Interviewer: The starting design is a nanobody against a bacterial YCII-related domain-containing protein.

Target: METTHVLYLATPPRPSFYMDATPEEYAVIEQHFAFLDGLRQQGKLVLAGPALDGAFGVAILKITDLDEARTIVATDPAVVTGLFTPSLHPLSLGPVTP

Nanobody: QVQLVESGGGLVQAGGSLRLSCAASGYLIFLYTIGWFRQAPGKEREGVAAMRRFSGSTLYADSVKGRFTISRDKGKNTVYLQMDSLKPEDTATYYCAAASIFSESGEYDHWGQGTQVTVSS

This is the structural model for those sequences.
């Protein structure tokens, strides 16, 4: 089974983060969003968004090489600063038909 | 379903005040830039106020500066528009809207149904 995408889960530092983040933490999140937008502009981001229960943010990367995805995600400002804990999972996604 | 719901509209005399609420379900509202917009019959929709995600930095249309205040309550997942010193020209349907985290400036993807504000002379 071939890797077609990589799932990037970004776990915040605490369950209450979205309710009680500091101004400094918000600044890192703005940089994190700019990082994701850079991937989107390169055609490497399929979708992204927060889990509504605050458990993690999700990003689906259009990247077939897991080591490439690891290298890219290591440059995410939220990962560099230690604000988010990354988890990467190779996916094999097929077509979805109604 | 994820929705934005406005409330607090009504009829008020000129010089009066109203507070509009925008309650989100299925959103963590502070993760999104939220804007208030208004549209009077026969006119184009115009931006009134906006609050940037996270920082809470605010922006106001010149026509409402000093009279309107946008605020948010993270615990209630709600954004407010306090409208003071109301004038008849403020009469409109007021909408709240949320921008996508990737939207270009001024692009709002999710809209409420609107609440009517009528200011009588």
């Amino acid at each position: 089974m071939e890797t077609t995408h990589v799932l990037y889960l970004a776990t915040p530092p605490r369950p209450s983060f979205y309710m009680d983040a500091t101004p400094e933490e918000y600044a890192v999140i703005e940089q994190h969003f700019a990082f994701l937008d850079g991937l989107r502009q390169q055609g490497k981001l399929v979708l992204a968004g927060p889990a509504l229960d605050g458990a993690f943010g999700v990003a689906i990367l259009k990247i077939t090489d897991l080591d490439e995805a690891r290298t890219i995600v290591a440059t995410d400002p939220a990962v560099v600063t230690g604000l988010f804990t990354p988890s990467l999972h190779p996916l094999s996604l097929g077509p979805v038909t109604p | 379903q994820v929705q934005l719901v406005e409330s607090g509209g009504g009829l008020v005399q000129a010089g009066g005040s109203l507070r509009l609420s925008c309650a989100a379900s299925g959103y963590l509202i502070f993760l999104y830039t939220i804007g208030w917009f208004r549209q009077a019959p026969g006119k184009e929709r115009e931006g009134v106020a906006a609050m940037r995600r996270f920082s809470g930095s605010t922006l106001y249309a010149d026509s409402v500066k000093g009279r309107f205040t946008i605020s948010r309550d993270k615990g209630k997942n709600t954004v407010y528009l306090q409208m003071d010193s109301l004038k008849p020209e403020d009469t409109a349907t007021y909408y709240c809207a949320a921008a996508s985290i990737f939207s270009e400036s001024g692009e709002y993807d999710h809209w409420g149904q609107g609440t009517q504000v009528t200011v009588s002379s």

How does it sit?

Designer: It has no reliably predicted position on the target. Structures and binding outcomes here are all computed, not measured. Substitutions are always in the nanobody, and numbering runs sequentially along each chain, not by an antibody scheme.

Interviewer: The first step is F54L+I101M, in CDR2 and CDR3, where the old contacts are unknown. If that were the only difference, would binding remain the same?

Designer: No, it is predicted to increase, making this the reference, the best design so far, on which we build. L54 nestles against target Y26, I29, E30 and F33, and M101 also meets that F33. Nonpolar side chains of these shapes probably suit this helix face, though neither earns the credit alone.

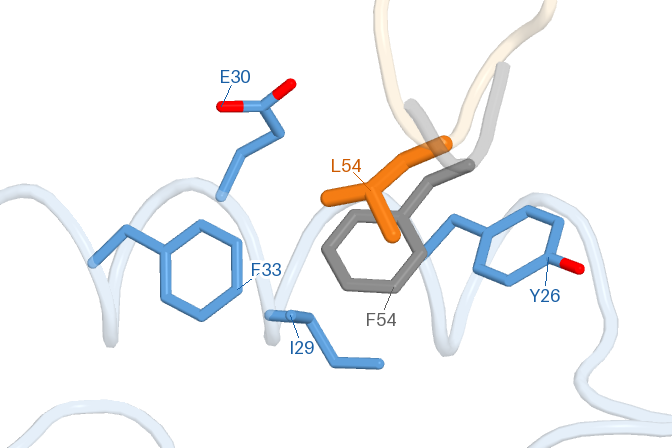
F54L beside target Y26, I29, E30 and F33, with the old side chain gray, the new one orange and target residues blue. Dashes in these pictures mark polar contacts in a single prediction; only those that persist from model to model count as bonds in the text.

Interviewer: In CDR1, Y27 grazes target L52 and L31 rests on target P50. Verdict on Y27F+L31F?

Designer: Beneficial in the prediction, so both carry forward. F27 still only grazes target L52, while F31 reaches target Y18 and F33 as well as P50. The larger ring may fill this nonpolar patch better. Elsewhere, binder S55 gains contact with target Y26, binder K74 loses its hydrogen bond to that tyrosine, and L54 leaves target F33.

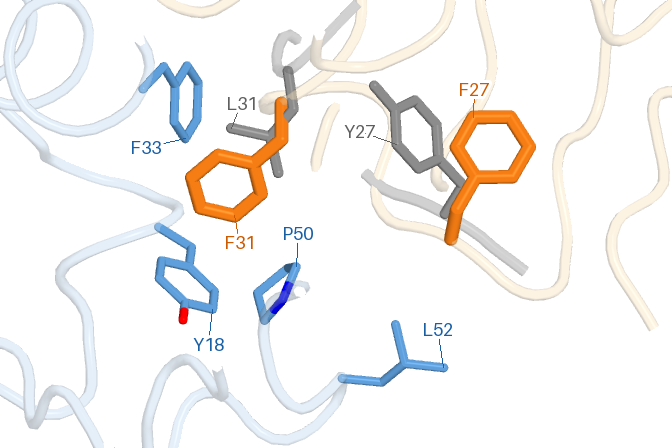
Y27F+L31F with target Y18, F33, P50 and L52.

Interviewer: Also in CDR1, F30 lies against target Y18 and Y26, while Y32 has no lasting contact. Is F30G+Y32R worth pursuing?

Designer: Yes, it is predicted to bind better and becomes the reference. The G30 backbone hydrogen-bonds to target Y18, and R32 stays unengaged. Binder K74 now leans on target Y18 and regains its bond to target Y26, though it loses one to the target's M19 backbone. L54 recovers target F33, while S55 eases off target Y26. Removing the ring may let its neighbors settle closer.

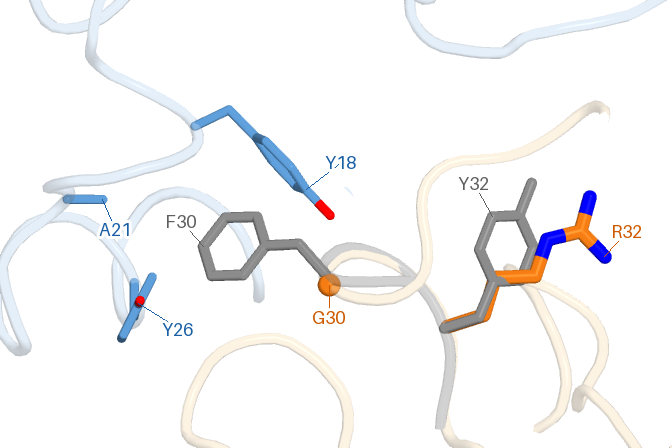
F30G+Y32R with target Y18, A21 and Y26.

Interviewer: F27 skims target L52, and L54 sits on the target helix from Y26 to F33. Would binding stay the same with F27Y+L54R?

Designer: No, predicted binding falls sharply, so the reference stands. The variant cannot be placed reliably. A long, charged arginine probably suits leucine's largely nonpolar seat poorly, even with target E30 nearby.

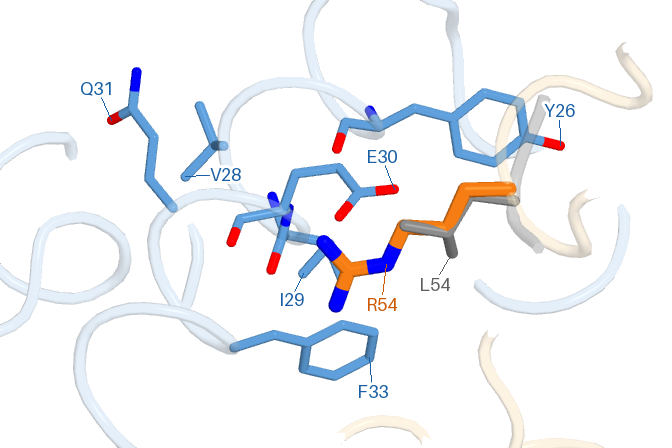
L54R laid onto the reference pose, with target Y26, I29, E30 and F33.

Interviewer: F31 now contacts target Y18 and P50, and R52 in CDR2 brushes target E30. Verdict on F31L+R52W?

Designer: Strongly detrimental, as modelled, and no clear pose emerges. Leucine gives up the aromatic ring, while tryptophan replaces a positive charge near the target's glutamate with a bulky ring. Either could be responsible.

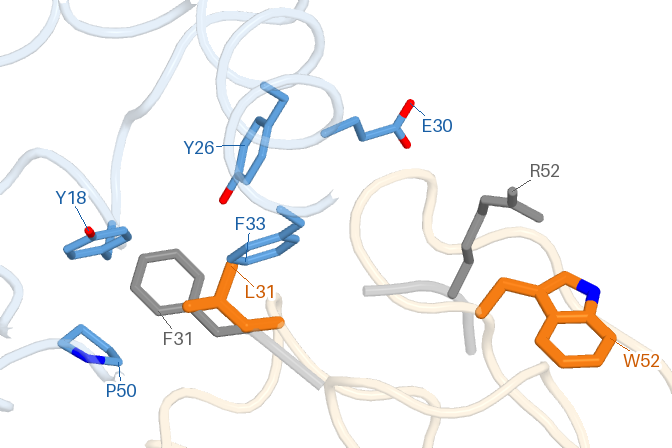
F31L+R52W with target Y18, Y26, E30, F33 and P50.

Interviewer: F27 lies at the edge by target L52, and M101 touches target F33. Is F27W+M101Q worth pursuing?

Designer: No, it is expected to bind far worse, and its placement is uncertain. Glutamine is about methionine's length, but its polar amide may be a poorer partner for a phenyl ring. The larger tryptophan could also interfere.

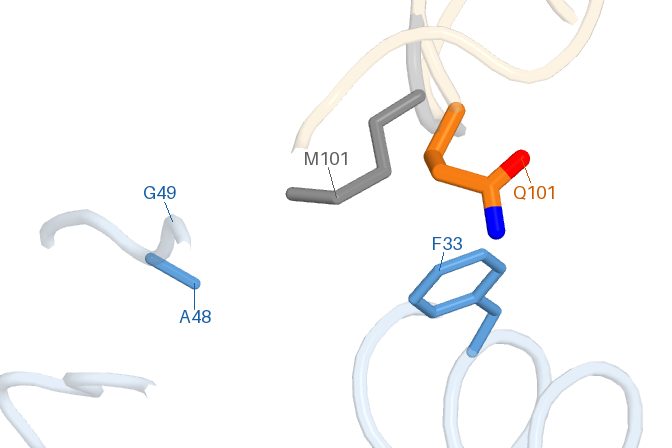
M101Q laid onto the reference pose, with target F33, A48 and G49.

Interviewer: L54 holds its helix patch, while F102 in CDR3 fits against target L36, D37, R40 and L45. Would L54W+F102P leave binding unchanged?

Designer: No, computed binding drops steeply, with no dependable pose. Tryptophan may be too big for leucine's place, while proline removes a broad contact surface and constrains the CDR3 backbone.

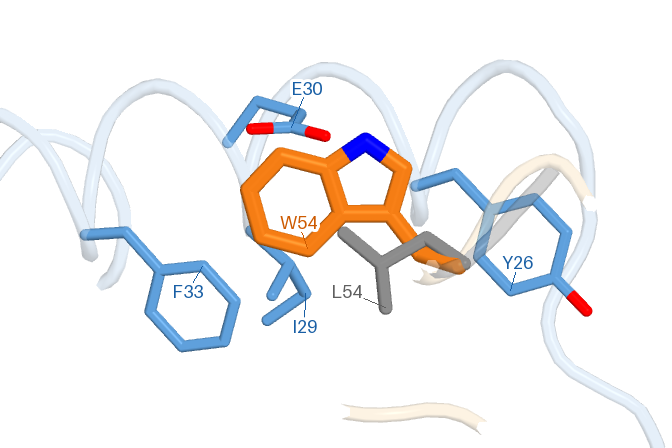
L54W laid onto the reference pose, with target Y26, I29, E30 and F33.

Interviewer: G30 bonds through its backbone to target Y18, and L54 covers target I29 and its helix neighbors. Verdict on G30Q+L54Q?

Designer: Highly detrimental by prediction. The nanobody finds no definite position. I suspect that a side chain at 30 crowds a close approach, that an amide at 54 weakens nonpolar packing, or both.

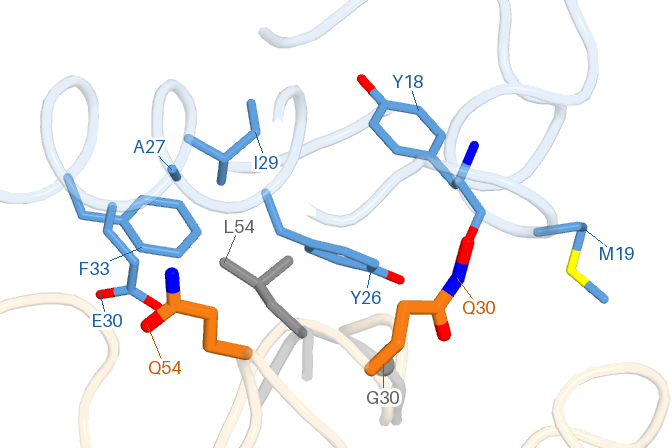
G30Q+L54Q with target Y18, M19, Y26, I29, E30 and F33.

Interviewer: F27Y+L54F restores two starting residues, at the light contact with target L52 and on the helix patch. Is it worth pursuing?

Designer: No, its predicted binding is much weaker. Y27 and F54 touch the same target residues as their predecessors, but binder G30 and K74 lose their hydrogen bonds to target Y18, and K74 its packing there too. The bulkier ring at 54 may nudge the nanobody away from that tyrosine, although Y27 could contribute.

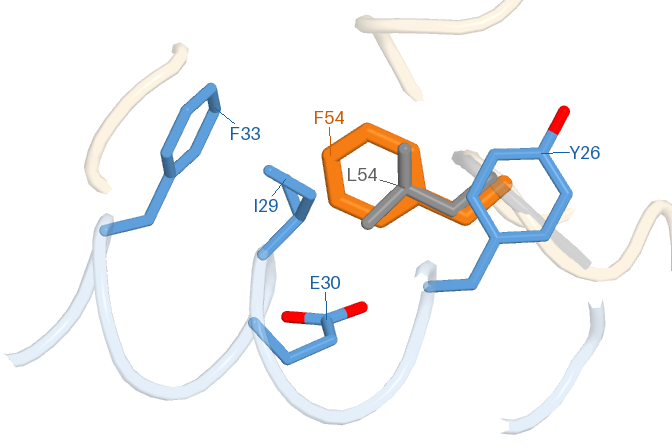
L54F with target Y26, I29, E30 and F33.

Interviewer: G30 has its bond to target Y18, and S55 in CDR2 just reaches target Y26. With G30W+S55F, would binding remain the same?

Designer: No, it is predicted to decrease. Both new rings find partners: W30 lies against target Y18 and M19 and bonds to the Y18 backbone, while F55 meets target P23 and Y26. But L28 loses target P50, L54 loses target F33, and K74 loses its bond to the target's Y18 backbone. The added bulk seems to displace contacts worth more than those it makes.

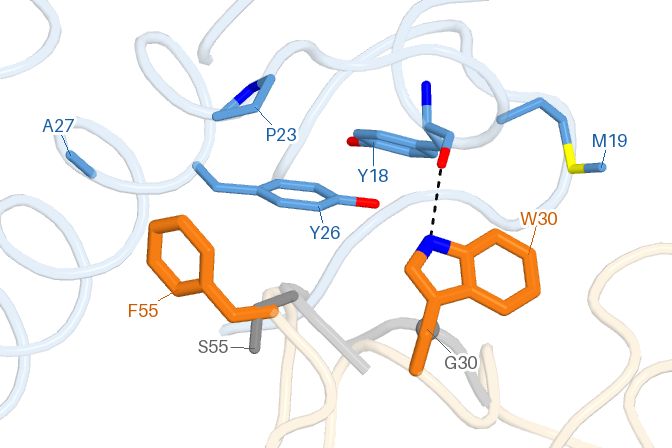
G30W+S55F with target Y18, M19, P23 and Y26.

Interviewer: G26 in CDR1 makes no regular contact, whereas R53 in CDR2 forms a salt bridge with target E30 and leans on target F33. Verdict on G26S+R53H?

Designer: Very detrimental in the prediction, leaving the pose unresolved. Histidine is shorter and mostly uncharged, so it probably cannot keep the salt bridge. Losing glycine's flexibility may matter too.

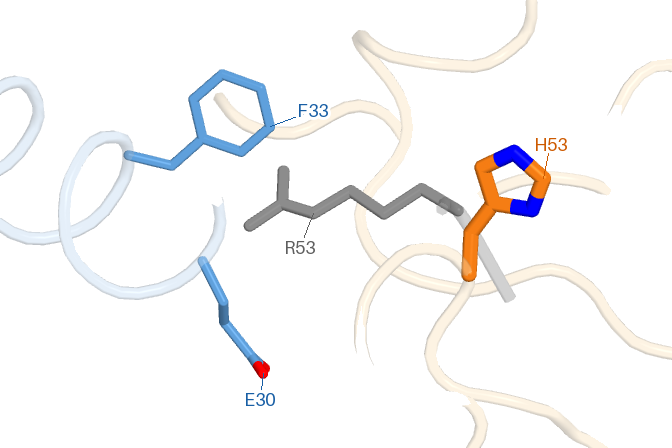
R53H with target E30 and F33.

Interviewer: L28 in CDR1 tucks against target Y18, P50 and L52, and F102 occupies the patch around target L36. Is L28D+F102W worth pursuing?

Designer: No, modelled binding is far poorer, without a trustworthy pose. Aspartate would put a charge among nonpolar groups, and tryptophan may overfill phenylalanine's space.

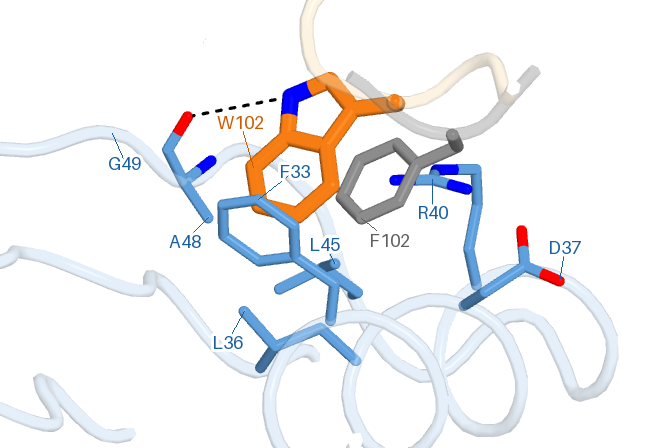
F102W with target F33, L36, D37, R40 and L45.

Interviewer: R52 lightly contacts target E30, and F102 spans target L36, D37, R40 and L45. Would binding hold steady with R52Y+F102H?

Designer: No, it is expected to fall greatly, and no convincing arrangement appears. Histidine keeps a ring, but a smaller, more polar one that may suit the target's leucines less well. Tyrosine also removes a charge near target E30.

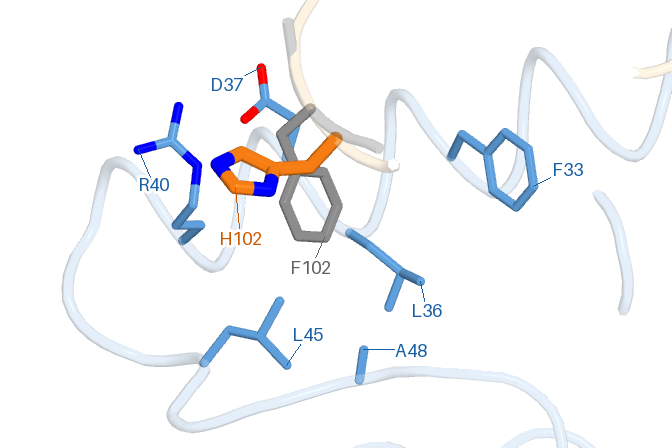
F102H laid onto the reference pose, with target L36, D37, R40 and L45.

Interviewer: F27Y+F102L alters that same CDR3 contact and the glancing one with target L52. Verdict?

Designer: Predicted to be strongly detrimental. Y27 still skims target L52, and M101 gains target G49. L102 keeps target L36 and D37 but misses R40 and L45, suggesting that this site needs reach as well as nonpolar character. The hydroxyl added at 27 may share the blame.

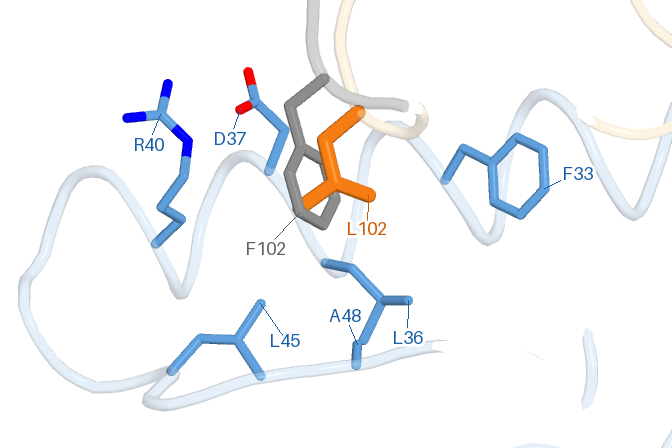
F102L with target L36, D37, R40 and L45.

Interviewer: I29 in CDR1 only brushes target Y18, as R52 does target E30. Is I29F+R52V worth pursuing?

Designer: No, it is computed to bind far worse, with no secure placement. Such light contacts don't explain so large a loss. These residues may support the loop shapes, or R52's charge may help near the target's glutamate.

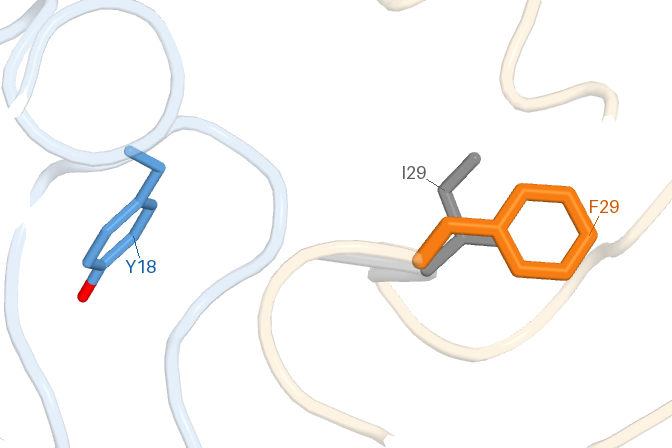
I29F with target Y18.

Interviewer: L54 and F102 cover the patches around target I29 and L36, respectively. If L54F+F102E were the only difference, would binding remain the same?

Designer: No, the prediction is a large decrease, and the pose becomes uncertain. Glutamate might seem a partner for target R40, but it would also sit by the target's acidic D37 and its leucines. Extra bulk at 54 may add to the cost.

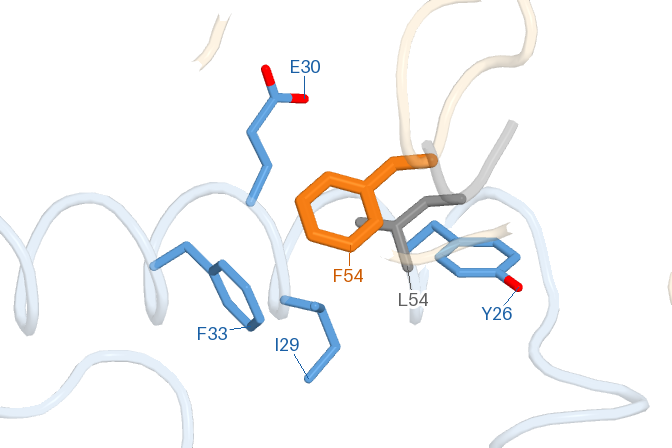
L54F with target Y26, I29, E30 and F33.

Interviewer: L28 contacts target Y18, P50 and L52, while R53 pairs with target E30 and touches target F33. Verdict on L28S+R53L?

Designer: Heavily detrimental as modelled, and the nanobody sits differently. S28 makes a backbone-to-backbone hydrogen bond with target A21 and rests on target Y26, while L53 has no stable partner. Losing a nonpolar anchor and the salt bridge together probably undermines the earlier orientation.

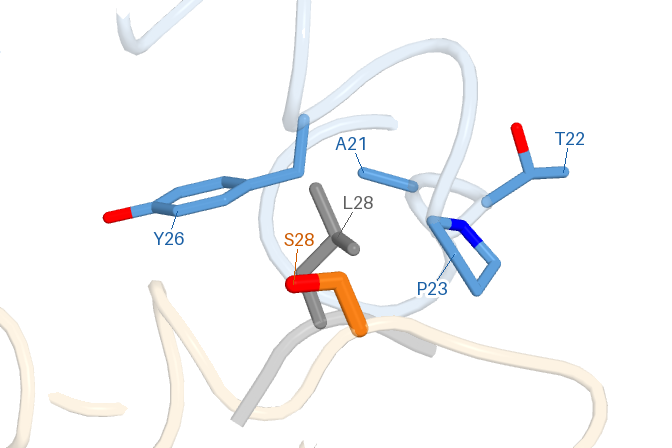
L28S, with the old binder laid onto the new pose, beside target A21, T22, P23 and Y26.

Interviewer: Neither I34 in CDR1 nor S100 in CDR3 consistently touches the target. Is I34V+S100G worth pursuing?

Designer: Yes, it is predicted to bind better and becomes the reference. V34 and G100 make no lasting contact either, so contacts don't explain the gain. A smaller side chain at 34, or a freer backbone beside binder M101 and F102, might help the loops settle.

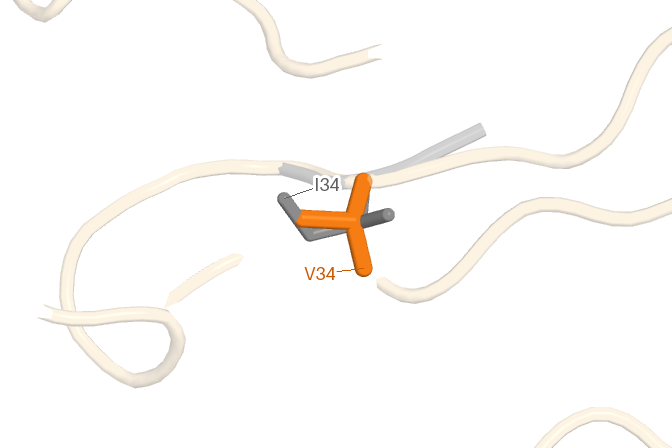
I34V, with no target residue close enough to be drawn.

Interviewer: L54 still meets target Y26, I29, E30 and F33, and F102 target L36, D37, R40 and L45. Would L54T+F102W leave binding as it is?

Designer: No, predicted binding drops a long way, so the reference stays. No pose can be assigned with confidence. Threonine may be too short and polar for the helix patch, and tryptophan too large for its own site.

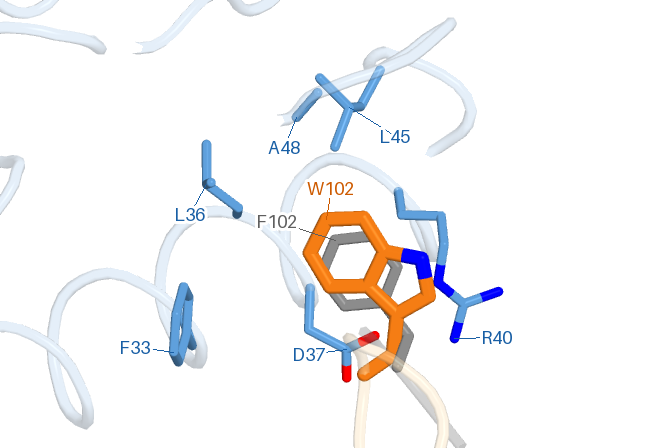
F102W with target F33, L36, D37, R40 and L45.

Interviewer: Which design is best overall?

Designer: The one carrying Y27F+F30G+L31F+Y32R+I34V+F54L+S100G+I101M. It is predicted to bind far better than the start, with a confidently modelled interface.

Its sequence: QVQLVESGGGLVQAGGSLRLSCAASGFLIGFRTVGWFRQAPGKEREGVAAMRRLSGSTLYADSVKGRFTISRDKGKNTVYLQMDSLKPEDTATYYCAAAGMFSESGEYDHWGQGTQVTVSS

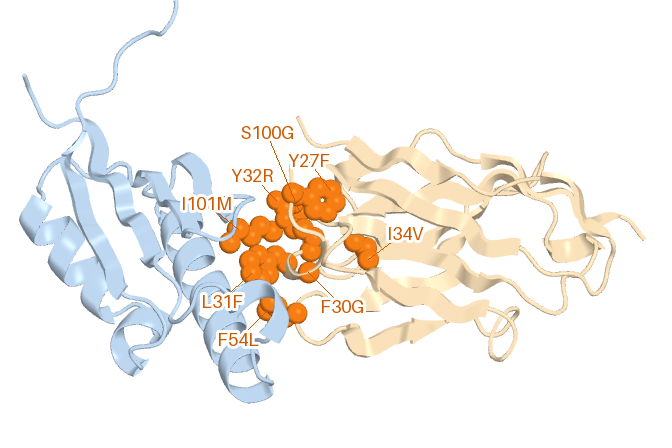
The final complex, with the target pale blue, the binder pale orange and side chains that differ from the start as orange spheres.

Interviewer: What does this target want from a binder?

Designer: The predictions favor closely sized nonpolar side chains: L28 and aromatic F31 around target Y18 and P50, L54 on the target helix from Y26 to F33, M101 against target F33, and F102 reaching across target L36, D37, R40 and L45. They also favor polar anchors: a positive R53 for target E30, a small G30 whose backbone bonds to target Y18, and framework K74 bonding to target Y26 and the target's Y18 backbone.

They disfavor polar or oversized replacements at binder positions 54 and 102, a shorter side chain at 102, polarity at 28 and 101, bulk at 30 and 55, and losing the arginines at 52 and 53. Because the substitutions come in pairs, each single-position preference remains an inference.